# Point mutations in a minibinder against adenylyl-sulfate kinase

The target is adenylyl-sulfate kinase from unclassified Elusimicrobiota.

Target sequence: MKNGLIVWLTGLSGSGKSTIANIAVKKLKKANIKSEIIDGDAVRSLTTKHLKFSKSDISENNRIISDVCEEKRKYLDVVIVTVIAPFKEIRKEIRDRFGKLYKEVYVKASLDTVIKRDPKNLYEKARQGLIKNMIGFSKSVPYEAPDNPDLILDTERKEADELALDLKKFVTDSID

Starting binder sequence: SKDVERIKALIKKFHDQGKTADQILAYLRKHPKRMRQFKLFIGGFDDPAIQKVFLMMFMKELQ

Backbone model:
């Protein structure tokens, strides 16, 4: 039974978390490192569509993702999570859970940049009032950037392929 | 749906018998009809870790 590294990619919607993670996982797999991505949006969709539970809040969804991490790390070398995870408090809770085998990766893009990119048209819908409480856009749900991330992937300074290589190297250095 | 209610009742029966989440999943993996019902209940996910986490959440609700 393995005890895999948890690599938690946090950042705004539209920052490039999934693009970077997908490229990095392909590189890790080529290096015979057993790795998988947990897509935070997919887990949230399950909790809201198919269970009798009340709509989960953001922190509760992050806790459920960390439960999935706990199961996956038993058979993987690396578990990569892509999730907004906007609050310092919930990220600290998850870091405390996993200890030294938790790496917090900040996928950095300014609000202005993600609004310009707007790959899912979500920021435009939020501007129009069609989406309420959008994380990082609405004052009621701020994105709290990490103070001491283990790695910063600055999407305004490097392209996705280069950042994915940085992530892959960071991960391989961390499991050694 | 009727399939979702059937699989929930079966899981409740196993839970009342003291079966663990691992034991219930082992049963479901051997019984394709029941596994299809379970996947319908949890949104179609094939991922074993996700299946286990959501099964455990449902079982906790039954306590």
């Amino acid at each position: 039974m393995k005890n895999g590294l948890i690599v938690w990619l946090t950042g705004l919607s539209g920052s490039g978390k999934s693009t970077i993670a997908n490229i990095a996982v392909k590189k890790l797999k080529k290096a015979n490192i057993k790795s998988e991505i947990i897509d935070g949006d997919a887990v949230r969709s399950l909790t809201t569509k198919h269970l009798k539970f009340s709509k989960s809040d953001i922190s509760e969804n992050n806790r459920i993702i960390s439960d999935v991490c706990e199961e996956k790390r038993k058979y993987l070398d690396v578990v990569i999570v892509t999730v907004i995870a906007p609050f310092k408090e919930i990220r600290k809770e998850i870091r405390d859970r996993f200890g030294k085998l938790y790496k917090e990766v900040y996928v950095k893009a300014s609000l202005d940049t993600v609004i310009k990119r707007d790959p899912k048209n979500l920021y435009e819908k939020a501007r129009q009032g069609l989406i309420k409480n959008m994380i990082g856009f609405s004052k009621s749900v701020p994105y709290e950037a990490p103070d001491n991330p283990d790695l910063i992937l600055d999407t305004e300074r490097k392209e996705a392929d280069e950042l994915a290589l940085d992530l892959k190297k960071f991960v391989t250095d961390s499991i050694d | 749906s009727k399939d979702v209610e059937r699989i929930k009742a079966l899981i409740k029966k196993f839970h009342d018998q003291g079966k663990t989440a691992d034991q219930i999943l082992a049963y479901l993996r051997k019984h394709p009809k029941r596994m299809r019902q379970f996947k319908l209940f949890i949104g179609g996910f094939d991922d074993p870790a996700i299946q286990k986490v959501f099964l455990m959440m449902f079982m906790k609700e039954l306590q």

Every structure and outcome described here is a computational prediction, and none is an experimental measurement.

Trial 1. F41H is predicted to bind better than the parent sequence, meaning the best design so far, which here is the starting binder. Position 41 lies in the binder's third helix, where phenylalanine rests against target L51. The histidine that replaces it forms no persistent contact with the target. Losing a hydrophobic contact does not explain an improvement, although a smaller, more polar ring may be easier to accommodate at a partly exposed site. F41H is carried forward.

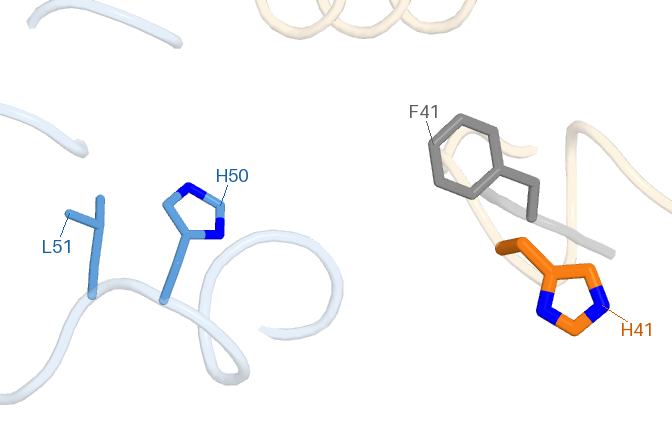
Close-up of F41H with target H50 and L51, showing the old side chain in gray, the new one in orange and target residues in blue. In every panel, a dashed line is a polar contact in that particular model; the description keeps to bonds found in a majority of the models.

Trial 2. For the binder in complex with the target, F45T is predicted to enhance affinity. Position 45 sits in the loop between the binder's third and fourth helices. Phenylalanine there lies against target A42 and L46, whereas threonine keeps only the contact with L46. Threonine has a methyl group that can meet a leucine and a hydroxyl that tolerates solvent, so one reading is that a compact side chain supplies the useful packing without the bulk of a ring. The mutation joins F41H in the parent sequence.

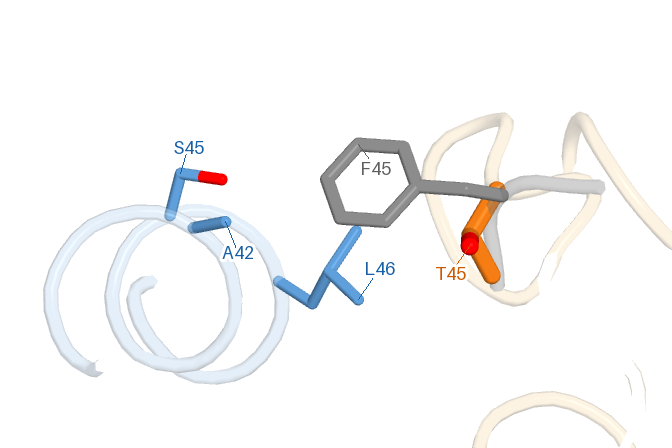
Close-up of F45T with target A42, S45 and L46.

Trial 3. With A49S, predicted engagement of the target is comparable to that of the parent sequence. Alanine 49, in the binder's fourth helix, sits against target K72. Serine preserves this contact and adds a hydrogen bond to target Y75. The new bond brings no evident advantage, perhaps because both hydroxyl groups could bond to water just as well, or because serine is less favorable than alanine in a helix. The parent sequence retains A49.

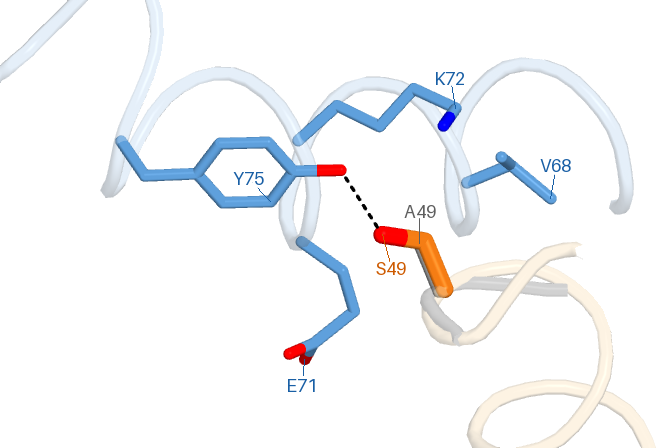
Close-up of A49S with target V68, E71, K72 and Y75.

Trial 4. If F54I were made, binding would be expected to weaken. In the parent sequence, F54 projects from the binder's fourth helix onto target L46, T47 and I64, a largely nonpolar patch formed by helical residues. Isoleucine only grazes L46 and no longer engages the other two. Since both side chains are hydrophobic, the loss probably reflects reach and shape: a short, branched residue cannot cover the surface that a flat ring spans. The mutation is not kept.

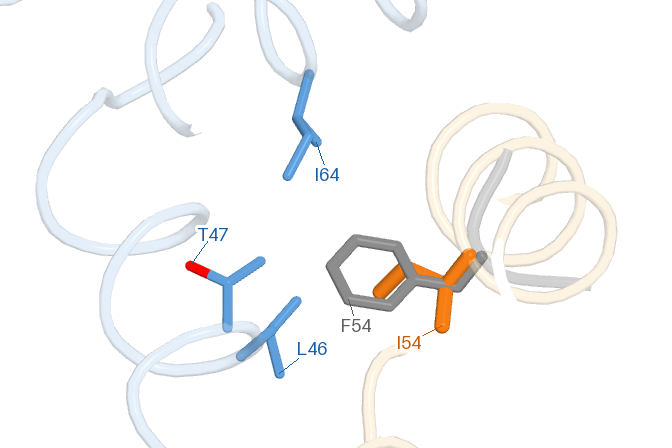
Close-up of F54I with target L46, T47 and I64.

Trial 5. Engineering M57Q into the binder is predicted to make it a looser partner for the target. M57 lies about one helical turn beyond F54 and contacts target I64. Glutamine also contacts I64, and binder I50 picks up a contact with target L46, so no packing partner is lost. The likely cost is chemical, because a polar amide takes the place of a nonpolar thioether beside an isoleucine that cannot hydrogen bond with it. M57 stays in the parent sequence.

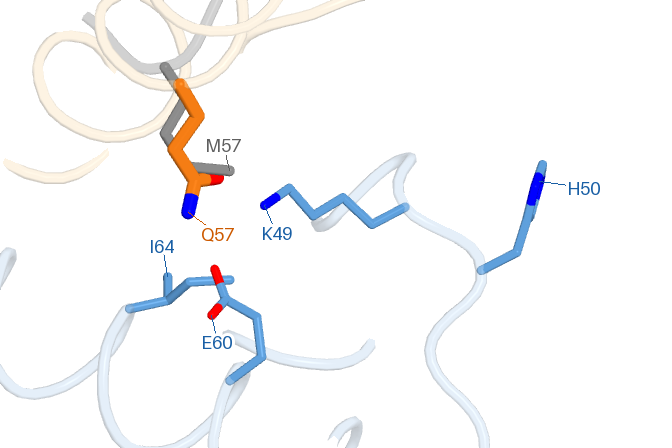
Close-up of M57Q with target K49, H50, E60 and I64.

Trial 6. Once H41F is in the sequence, predicted affinity is essentially unchanged. This mutation restores the starting residue in a binder that now carries T45. In the current parent sequence, H41 makes a backbone hydrogen bond with K49 in a target loop. Phenylalanine has no lasting contact with the target, and binder F54 also loses its contact with target I64. Neither loss noticeably affects the outcome. The advantage of histidine in trial 1 may therefore depend on the surrounding sequence, as it is not apparent with threonine at position 45. The parent sequence keeps H41.

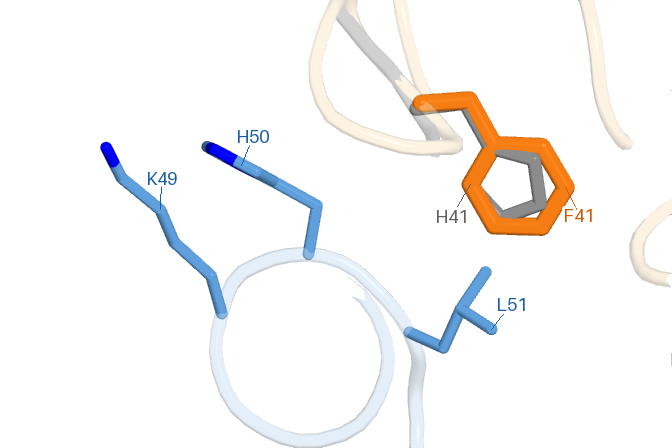
Close-up of H41F with target K49, H50 and L51.

Trial 7. Compared with the parent sequence, D47Q is predicted to be far worse. D47, in the loop leading into the binder's fourth helix, forms a salt bridge with target K72 while also lying near the like charge of target E36. Glutamine removes the charge behind both the attraction and the repulsion, and the variant cannot be placed on the target with confidence, so its contacts are unknown. The result suggests that the salt bridge outweighs the nearby repulsion. Aspartate often stabilizes the start of a helix as well, and that role could also be lost. D47 is retained.

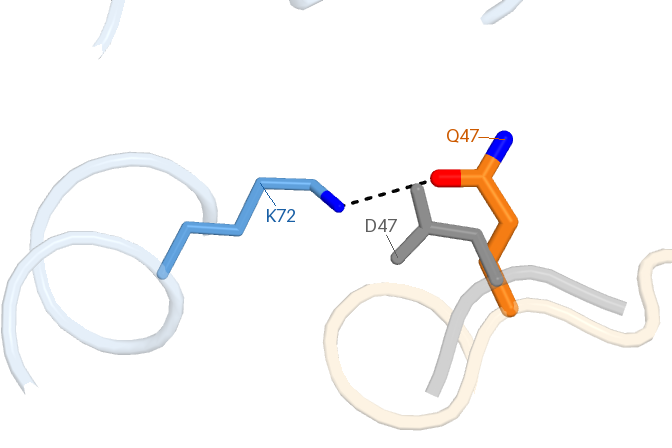
Close-up of D47Q with target K72.

Trial 8. In the modelled complex, F54K strongly reduces affinity. Lysine keeps the contacts that phenylalanine makes with target L46 and T47 and adds a hydrogen bond to the backbone of L46, but it does not contact I64. Binder M57 also gains a contact with target T47. These additions do not compensate, most likely because a thin, flexible chain covers the patch poorly and its charged end is costly to draw out of water into nonpolar surroundings. The mutation is discarded.

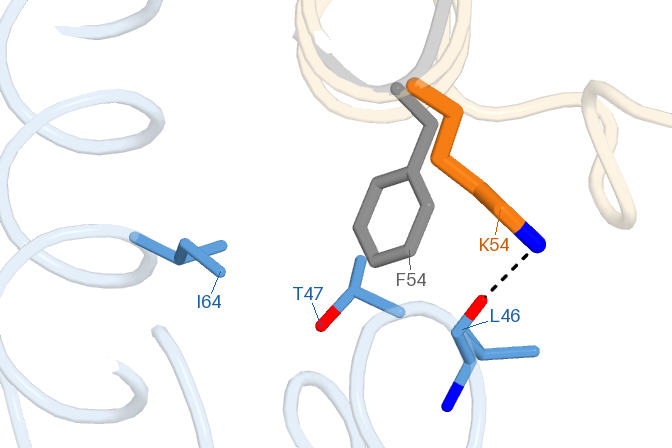
Close-up of F54K with target L46, T47 and I64.

Trial 9. The computed effect of I50M is to reduce engagement of the target relative to the parent sequence. I50, near the start of the binder's fourth helix, rests on target V68. The longer methionine keeps that contact and extends to target V43 and L46. The wider set of contacts does not account for the poorer outcome. Possibly methionine gives up more conformational freedom on binding, or fits less snugly against V68 than the stiffer isoleucine does. The parent sequence retains I50.

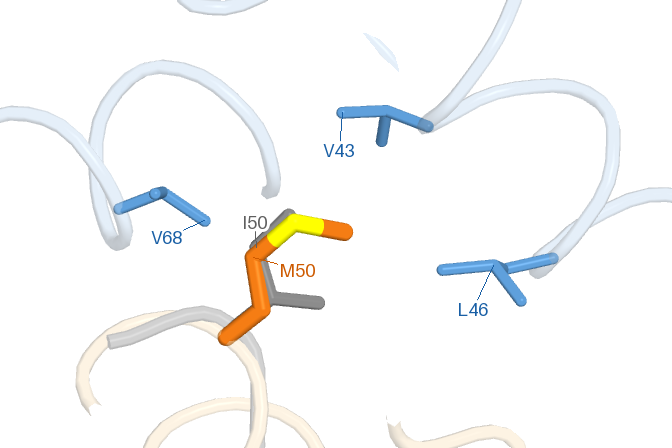
Close-up of I50M with target V43, L46 and V68.

Trial 10. Were F54W introduced, predicted binding would be severely compromised. Of the residues contacted by binder F54, tryptophan holds only target T47, giving up L46 and I64. The larger ring system presumably cannot settle where the phenyl ring lies. Taken with the isoleucine and lysine variants, this suggests that the site selects for the size and shape of phenylalanine, and that being hydrophobic or aromatic is not enough. F54 remains in place.

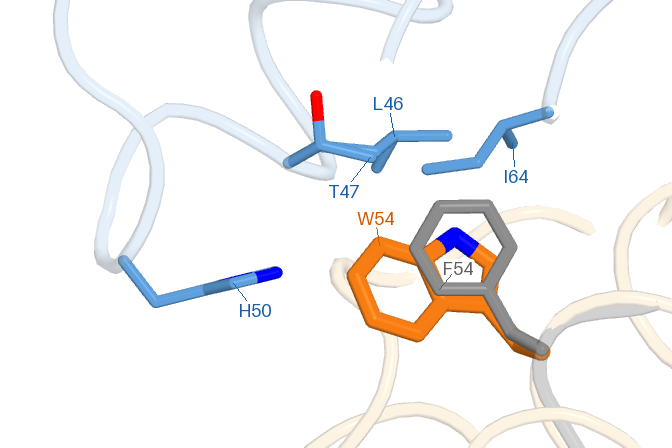
Close-up of F54W with target L46, T47, H50 and I64.

Trial 11. With M57L engineered into the binder, the target is expected to hold it about as tightly as it holds the parent sequence. Leucine contacts target I64 just as methionine does. Glutamine makes the same contact in trial 5 yet fares worse, which suggests that nonpolar character matters more here than the exact shape of the side chain. As leucine offers no clear gain, M57 is retained.

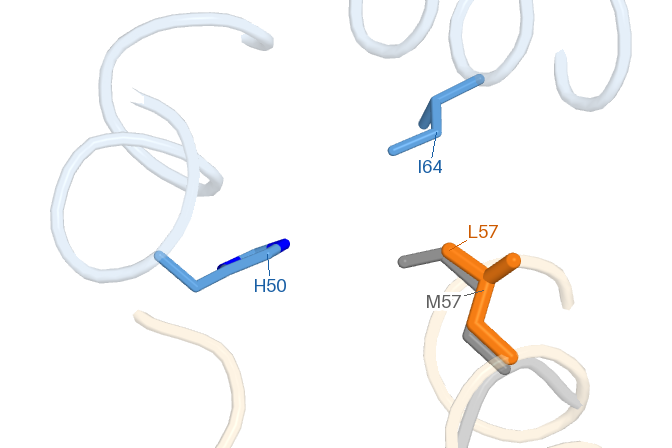
Close-up of M57L with target H50 and I64.

Trial 12. Once K52E is present, affinity is predicted to be much lower. K52, in the binder's fourth helix, lies against target E71 and forms a salt bridge with it, although the like charge of target K74 is close by. The glutamate variant yields no reliable bound arrangement. Reversing the charge could in principle attract K74, but it would also replace the salt bridge with a repulsion from E71. The outcome suggests that E71 is the more important neighbor. The mutation is not adopted.

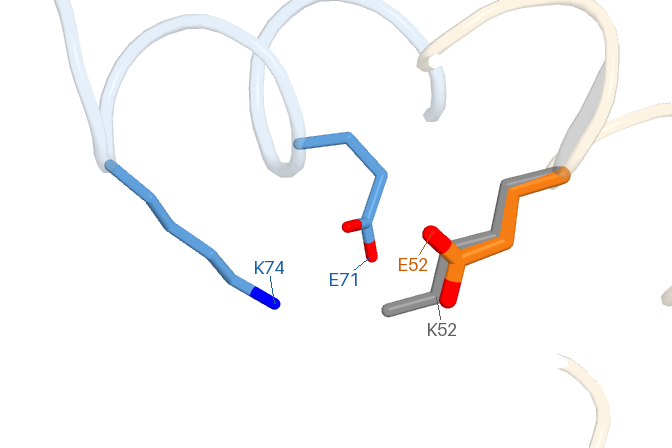
Close-up of K52E, with the variant laid onto the pose of the parent sequence, beside target E71 and K74.

Trial 13. Set against the parent sequence, G44Q is predicted to bind better. Position 44 is in the binder loop immediately before T45. Glycine makes only glancing contact with target L46, and the same is true of glutamine, so the contacts do not explain the gain. One possibility is that replacing the very flexible glycine restricts the loop and helps to position binder T45 and D47. G44Q is carried forward, and the parent sequence now contains F41H, G44Q and F45T.

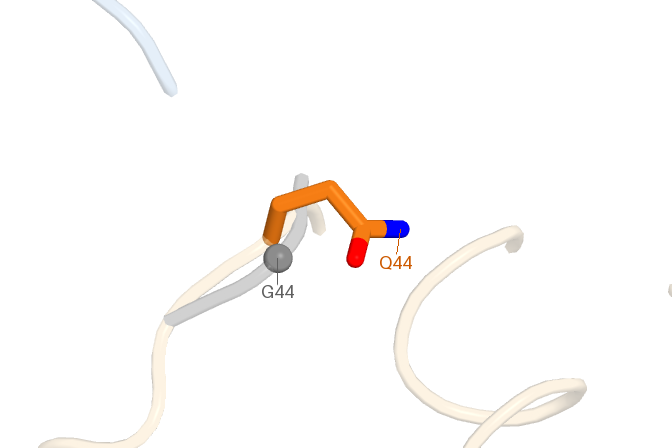
Close-up of G44Q, with no target residue near enough to be drawn.

Trial 14. For the bound complex, V53A is predicted to cause a large loss of affinity. V53 extends from the binder's fourth helix to pack against target D67 and V68. Alanine merely brushes these residues and target I64. Elsewhere, binder H41 gains a backbone hydrogen bond with target H50, which does not make up the difference. Removing the two methyl groups of valine probably leaves a gap in the middle of the interface, where close nonpolar packing appears to be needed. V53 is retained.

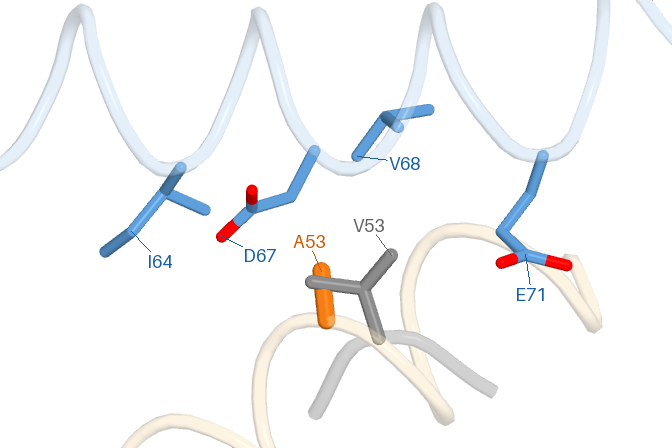
Close-up of V53A with target I64, D67, V68 and E71.

Trial 15. With K52I, predicted engagement of the target falls far below that of the parent sequence. Isoleucine removes the repulsion between binder K52 and target K74, but it also cannot form the salt bridge with target E71. The prediction does not settle on a trustworthy complex, so no new contacts can be assigned. A neutral residue fares very poorly here, as an acidic one does, which points to the loss of the lysine's pairing with E71 as a shared cause. The mutation is not kept.

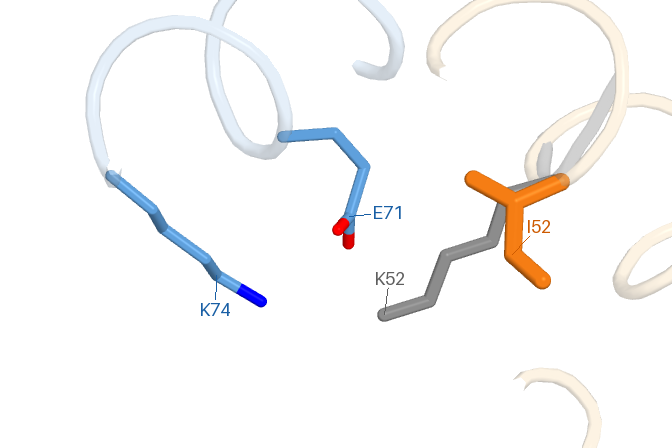
Close-up of K52I, with the variant laid onto the pose of the parent sequence, beside target E71 and K74.

Trial 16. If K52R were made, binding is predicted to be weaker. Arginine reproduces the interactions of lysine: it lies against target E71, forms the salt bridge and remains near target K74. The loss is smaller than with glutamate or isoleucine, consistent with a need for positive charge, but the contacts do not show why arginine falls short of lysine. Its broader guanidinium group may fit less comfortably near E71 and K74. The parent sequence keeps K52.

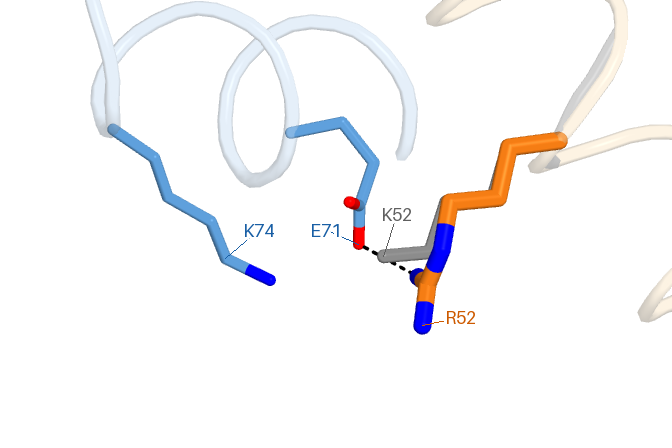
Close-up of K52R with target E71 and K74.

The best design overall is the one from trial 13, which carries F41H, G44Q and F45T. It is predicted to bind far better than the starting binder, and its interface is modelled with confidence.

Final binder sequence: SKDVERIKALIKKFHDQGKTADQILAYLRKHPKRMRQFKLHIGQTDDPAIQKVFLMMFMKELQ

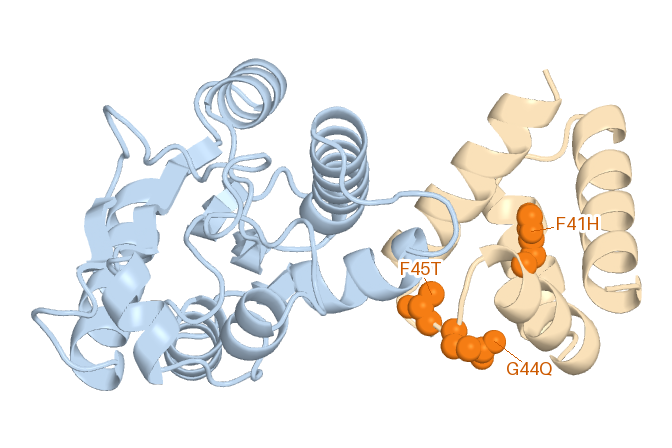
The whole final complex, with the target in pale blue, the binder in pale orange and the side chains that differ from the starting binder as orange spheres.

Against this target, the predictions favor a binder helix that lays closely fitted nonpolar side chains on the surface around target L46, T47, I64 and V68. They favor phenylalanine at binder position 54 to span L46, T47 and I64, valine at 53 against D67 and V68, and isoleucine at 50 on V68. Position 57 accepts methionine or leucine against I64, and position 49 accepts alanine or serine beside K72. Two salt bridges flank this core, binder D47 with target K72 and binder K52 with target E71, and both appear worth keeping despite the like charges nearby.

The predicted gains all arise in or just before the binder loop leading into this helix. Threonine is favored over phenylalanine at 45, against target L46, and glutamine over glycine at 44, while histidine and phenylalanine are comparable at 41 once T45 is present. The predictions argue against removing or reversing the charges at 47 and 52, substituting arginine at 52, shrinking V53, lengthening I50, changing the size or shape of F54, and placing polar or charged groups at 54 or 57. An added contact or hydrogen bond is not in itself a sign of better predicted binding at this site.